Client: A glutamate stands out on one helix of this site, among leucines and alanines. The target is the bacterial ribonuclease VapC, and the binder is an antibody Fv.

Target: MSFVLDTDHCVAVLRGRLDVNRFVEPGAMLYITAITVSELIYGAHKSDRPEVHMAAIDELLAAVVVLPFDTSAARQTGQLKDGLRRAGLLPGEADLQIAGIVLSYGHTLVTHNRRHFERVPGLELVDWL

Starting design: VH: QVQLQQSGTELMRPGASVKISCKAFGYNFDLSRMNWMKQRPGQGLDWIGYIFPGRGTTTNNRKFKGKATLTVDRSSSTAYMELSSLTSEDSAVYYCARMKLGRLYFDYWGQGTLVTVSA VL: DIVLTQSPTYLAVSLGQRATISCRASESINEEDLNIVHWYQQKPGQPPKLLIYRTSNLASGIPARFSGSGSRTDFTLTINPVETDDVATYYCQQQDQLPATFGSGTKLEIK

Consultant: That is Glu59, which starts with a salt bridge to heavy Arg33. Every structure and outcome here comes from prediction, with nothing measured in an assay. Binder residues are marked heavy or light, and unmarked residues are the target's. Numbering runs sequentially along each chain.

Client: The first step is heavy L104Y, in CDR-H3, where the leucine has no steady contact. Does it weaken the interaction?

Consultant: No, the predicted interaction tightens, and the mutation stays. Heavy Tyr104 hydrogen-bonds to Glu59, probably because its hydroxyl offers the carboxylate a donor that leucine lacks.

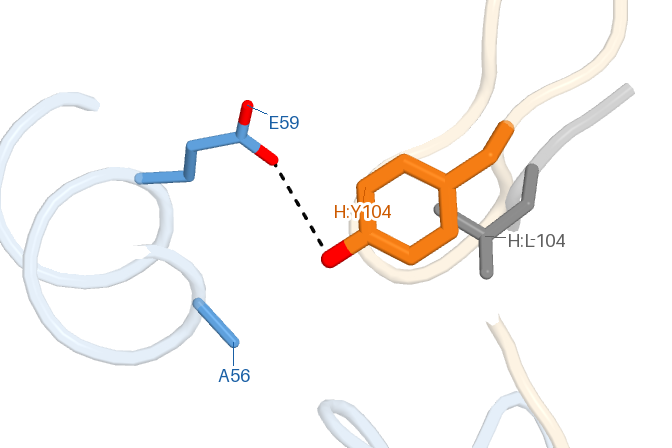
Heavy L104Y beside Ala56 and Glu59, with the old side chain gray, the new one orange and target residues blue. The close-ups each come from a single predicted structure, whose polar contacts are dashed; a bond that most other predictions lack is treated as absent in the text.

Client: Heavy Y27S replaces a CDR-H1 tyrosine that grazes Asn21 and Pro26. How does it compare with the best design so far?

Consultant: It is predicted to bind more weakly, so the tyrosine remains. Serine only brushes Pro26, and heavy Leu31 loses Val24. The ring may support the loop's shape.

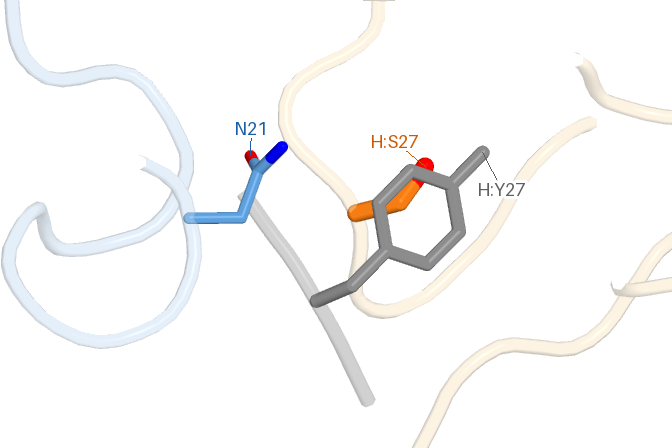
Heavy Y27S near Asn21.

Client: Next come heavy N28D and D30T. The asparagine hydrogen-bonds to Glu25's backbone and rests against Pro26, while the aspartate has no lasting contact. Do they damage the interface?

Consultant: No, predicted binding likely holds, though neither mutation is kept. The pose shifts, neither new residue makes steady contact, and heavy Tyr50 loses its hydrogen bond to Glu59. The contacts don't explain why these losses cost so little.

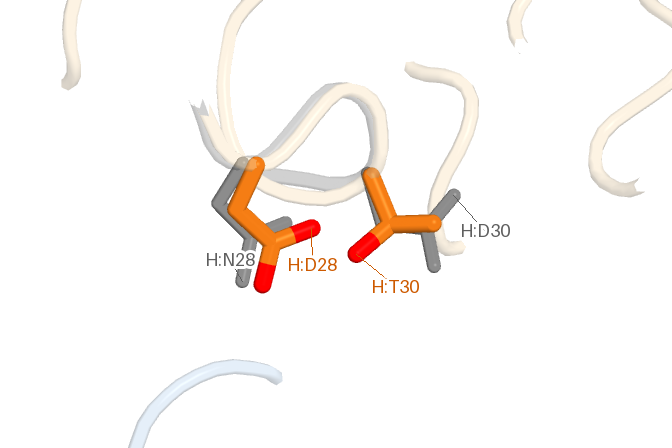
Heavy N28D and D30T, with the old binder laid onto the new pose and no target residue close enough to draw.

Client: Now heavy N28D comes with G102F, replacing a CDR-H3 glycine that skims Val13, Leu14 and Gly16. Does this weaken the interaction?

Consultant: Yes, predicted binding falls sharply, and both are dropped. No reliable pose emerges. Since N28D was tolerated in another pairing, I suspect the phenylalanine is too bulky, but it isn't tested alone.

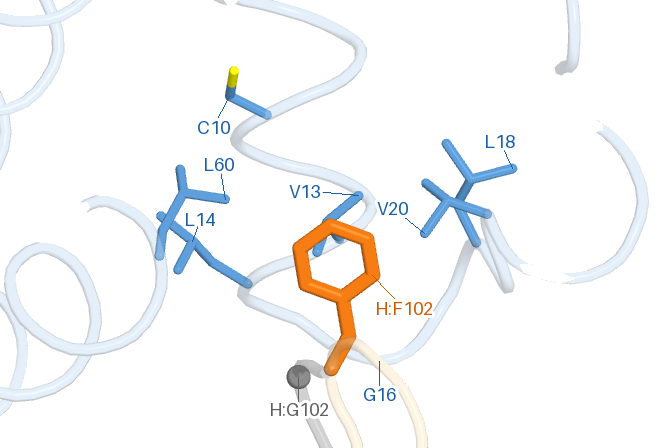
Heavy G102F laid onto the earlier pose, near Val13, Leu14, Gly16 and Leu60.

Client: Heavy G54L and R103Q change a CDR-H2 glycine with no steady contact and an arginine that lies against Gly16, hydrogen-bonding to its backbone. How does this variant bind?

Consultant: Far more tightly in the prediction, and both carry forward. Heavy Leu54 settles against Met29, Ala63 and Val64, while heavy Gln103 only grazes Gly16. Heavy Arg55 gains a hydrogen bond to Ala62's backbone. Covering that hydrophobic patch is a plausible reason, though the mutations can't be credited separately.

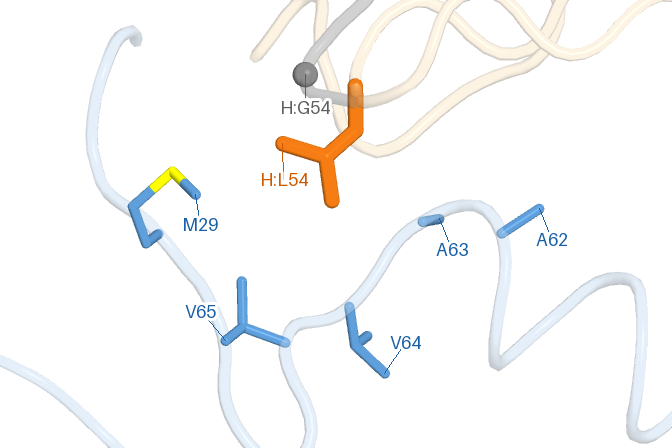
Heavy G54L beside Met29, Ala62, Ala63 and Val64.

Client: What about heavy N28Y? The asparagine now hydrogen-bonds with Asn21 and the backbones of Glu25 and Ala28, and nestles against Glu25 and Pro26. Is the interface damaged?

Consultant: Yes, modelled binding likely suffers badly, so the asparagine stays. Tyrosine lies along Val24 through Ala28 and keeps the Ala28 bond, but those to Asn21 and Glu25 disappear, and heavy Leu31 loses Val24. A large ring seems to fit this loop less well than a compact polar group.

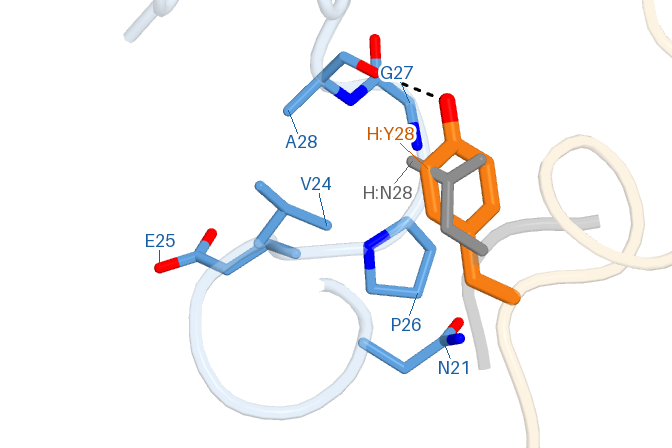
Heavy N28Y along the target loop from Val24 to Ala28.

Client: Take heavy F52W and L101K. The phenylalanine sits against Glu59 and Ala62, and the leucine against Val13, Leu60 and Ala63. Do these weaken the interaction?

Consultant: Yes, greatly, by the prediction, and neither is retained. The complex has no dependable pose. Lysine would put a charge against a hydrophobic surface, and tryptophan may crowd the helix. Either could be responsible.

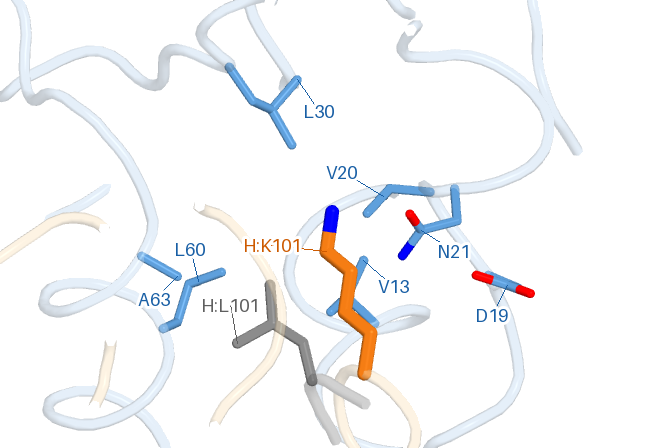
Heavy L101K laid onto the earlier pose, near Val13, Val20, Leu60 and Ala63.

Client: Heavy R55I and G102Y replace the arginine that hydrogen-bonds to the backbones of Leu61, Ala62 and Val64, and the glycine skimming Val13 through Gly16. How do they compare?

Consultant: Predicted binding is far weaker, and both are discarded. The binder's placement is too uncertain to read contacts. Isoleucine's side chain cannot donate to the carbonyls at the helix end, and a ring at heavy 102 again accompanies a large loss, so both are suspects.

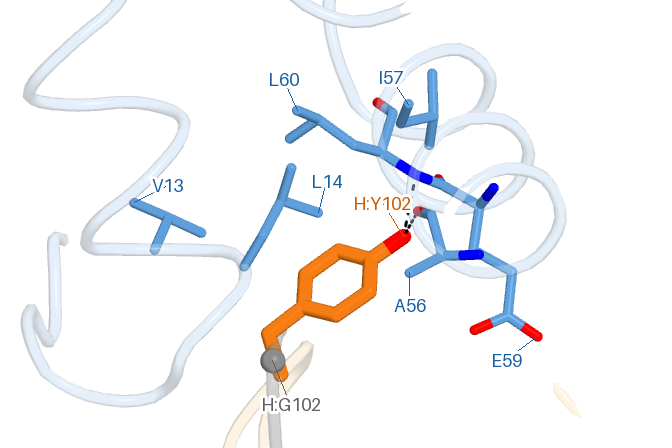
Heavy G102Y near Val13, Leu14, Ala56, Glu59 and Leu60.

Client: Then there are heavy L54K and L101Q. The first leucine covers Met29, Ala63 and Val64, and the second Val13, Leu60 and Ala63. Do they harm the interface?

Consultant: Yes, predicted binding likely suffers severely, and both leucines stay. The pose shifts, with heavy Lys54 hydrogen-bonding to Ala62's backbone and heavy Gln101 to Glu59's. Heavy Asn28 also loses its bonds to Asn21 and Glu25. The new polar contacts apparently cannot repay the lost hydrophobic packing.

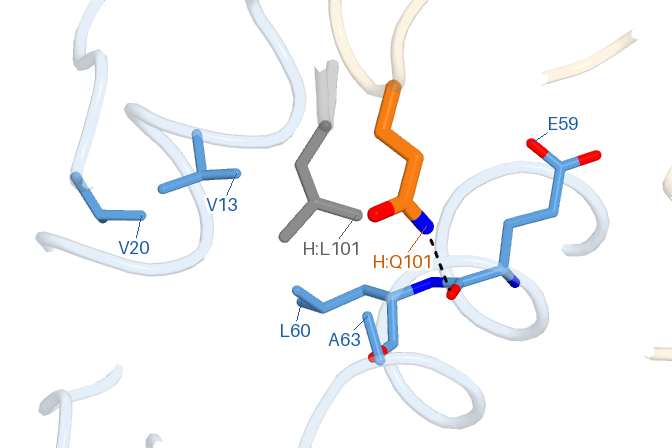
Heavy L101Q among Val13, Val20, Glu59, Leu60 and Ala63.

Client: Heavy D30L and S32N alter an aspartate that brushes Met29 and Ala63 and a serine that brushes Asn21. Is the interaction weakened?

Consultant: No, it is predicted to tighten, and both join the best design so far. Heavy Asn32 hydrogen-bonds to Asn21 as heavy Asn28 lets go of it, and heavy Gln103 gains a bond to Gly16's backbone. Heavy Leu30 only skims Gly27 through Met29 and Ala63. The amide's longer reach may help, as may removing a charge beside nonpolar residues.

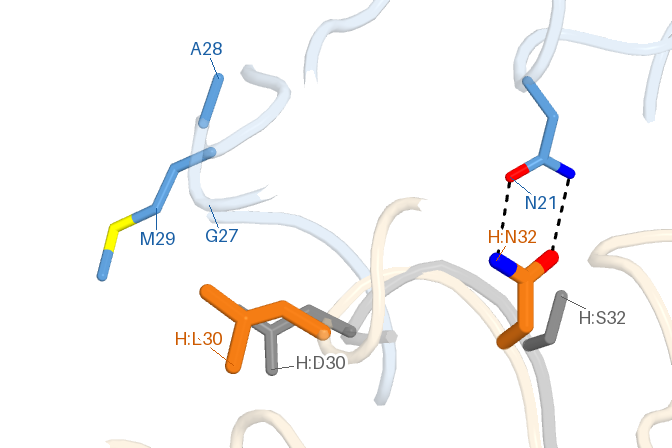
Heavy D30L and S32N near Asn21, Gly27, Ala28 and Met29.

Client: Heavy M99E and light D96E change residues in CDR-H3 and CDR-L3 with no steady target contact. How does that variant bind?

Consultant: More weakly in the model, so neither is adopted. Neither glutamate engages the target, and heavy Gln103 loses its Gly16 bond. An indirect effect on loop shape is possible, but the contacts don't settle it.

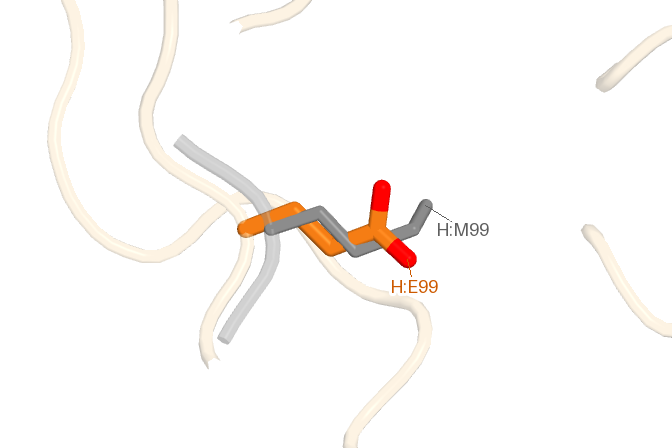
Heavy M99E, with no target residue close enough to draw.

Client: Consider heavy L54D and Y104W. The leucine rests on Ala63 and Val64, and the tyrosine both leans on Glu59 and hydrogen-bonds to it. Is the interface damaged?

Consultant: Yes, computed binding likely drops a long way, and both are rejected. Aspartate merely grazes Met29, while tryptophan still leans on Glu59 without the hydrogen bond. Losing hydrophobic cover and losing the hydroxyl could each contribute.

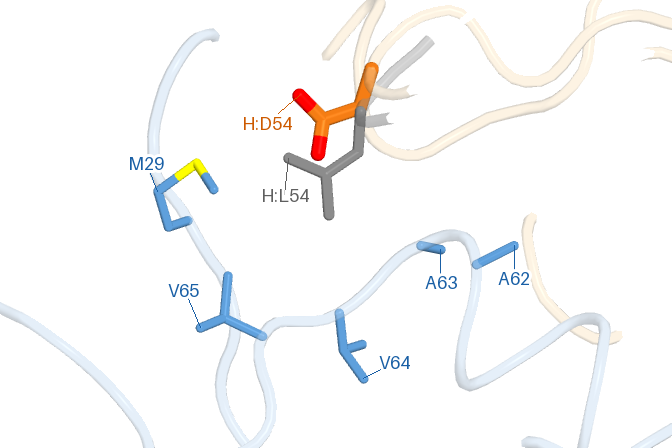
Heavy L54D near Met29, Ala63 and Val64.

Client: Heavy L30N and L31P replace a leucine skimming Gly27 through Met29 and Ala63, and another lying against Val24 and the target's Leu30. Do they weaken the interaction?

Consultant: Yes, the predicted interaction weakens, so the leucines remain. Asparagine just brushes Met29 and Ala63. Proline keeps the target's Leu30 and gains Ala63 but misses Val24, perhaps through shorter reach or a constrained backbone.

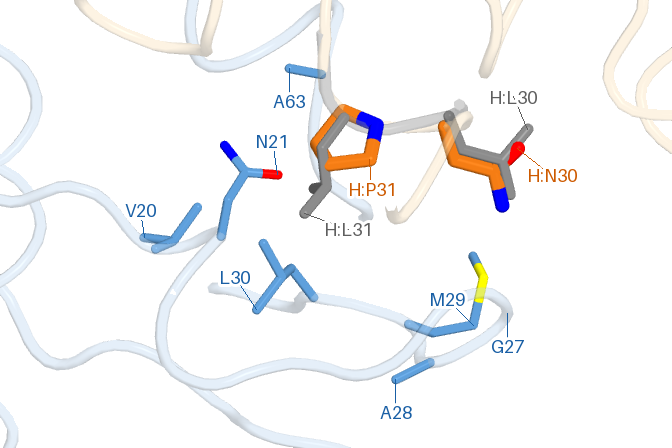
Heavy L30N and L31P near the target's Ala28, Met29, Leu30 and Ala63.

Client: Heavy N28W and L54M change the asparagine bonded to the Glu25 and Ala28 backbones and the leucine on Ala63 and Val64. How does this compare with the best design so far?

Consultant: It is expected to bind far more weakly, and neither is kept. Tryptophan lies against Pro26 and Gly27 without those hydrogen bonds, and methionine only grazes Ala62 and Ala63. Heavy Leu31 again loses Val24. The resemblance to N28Y suggests bulk is a problem, though methionine may share the blame.

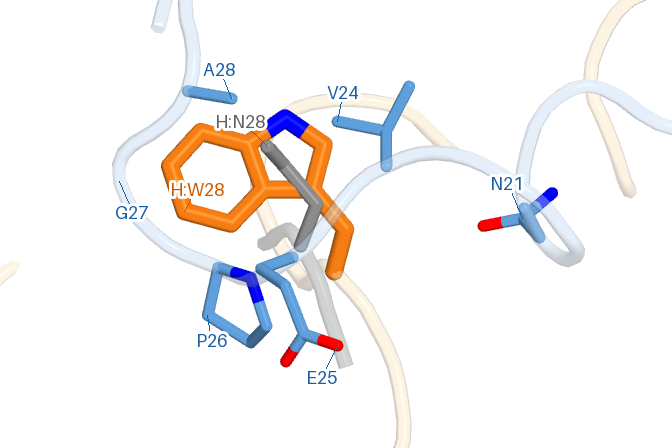
Heavy N28W beside Glu25, Pro26, Gly27 and Ala28.

Client: Which design comes out best overall?

Consultant: The one carrying heavy D30L, S32N, G54L, R103Q and L104Y. It has a confidently modelled interface and is predicted to bind far better than the start.

Final design: VH: QVQLQQSGTELMRPGASVKISCKAFGYNFLLNRMNWMKQRPGQGLDWIGYIFPLRGTTTNNRKFKGKATLTVDRSSSTAYMELSSLTSEDSAVYYCARMKLGQYYFDYWGQGTLVTVSA VL: DIVLTQSPTYLAVSLGQRATISCRASESINEEDLNIVHWYQQKPGQPPKLLIYRTSNLASGIPARFSGSGSRTDFTLTINPVETDDVATYYCQQQDQLPATFGSGTKLEIK

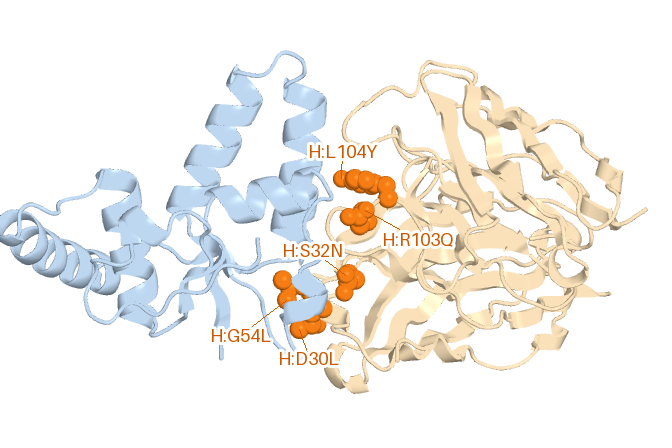
The whole final complex, with the target pale blue, the binder pale orange and side chains that differ from the start as orange spheres.

Client: So what does this target want from a binder?

Consultant: The predictions favor hydrogen-bond donors around Glu59, supplied by heavy Arg33 and Tyr104, with hydrophobic packing alongside. That means heavy Leu101 against Val13, Leu60 and Ala63, heavy Leu54 against Ala63 and Val64, heavy Phe52 against Glu59 and Ala62, and heavy Leu31 against Val24 and the target's Leu30.

At the edges, they favor polar partners: heavy Asn28 for the Glu25 and Ala28 backbones, heavy Asn32 for Asn21, and heavy Arg55 for the helix end. Heavy Lys100 pairs with Asp19 and light Asp33 with Arg17, though no step tests these salt bridges.

They argue against rings at heavy 28 and 102, polar or charged replacements at heavy 54 and 101, and shrinking heavy Tyr27 to serine. Apart from N28Y and Y27S, those warnings rest on paired mutations and are less certain.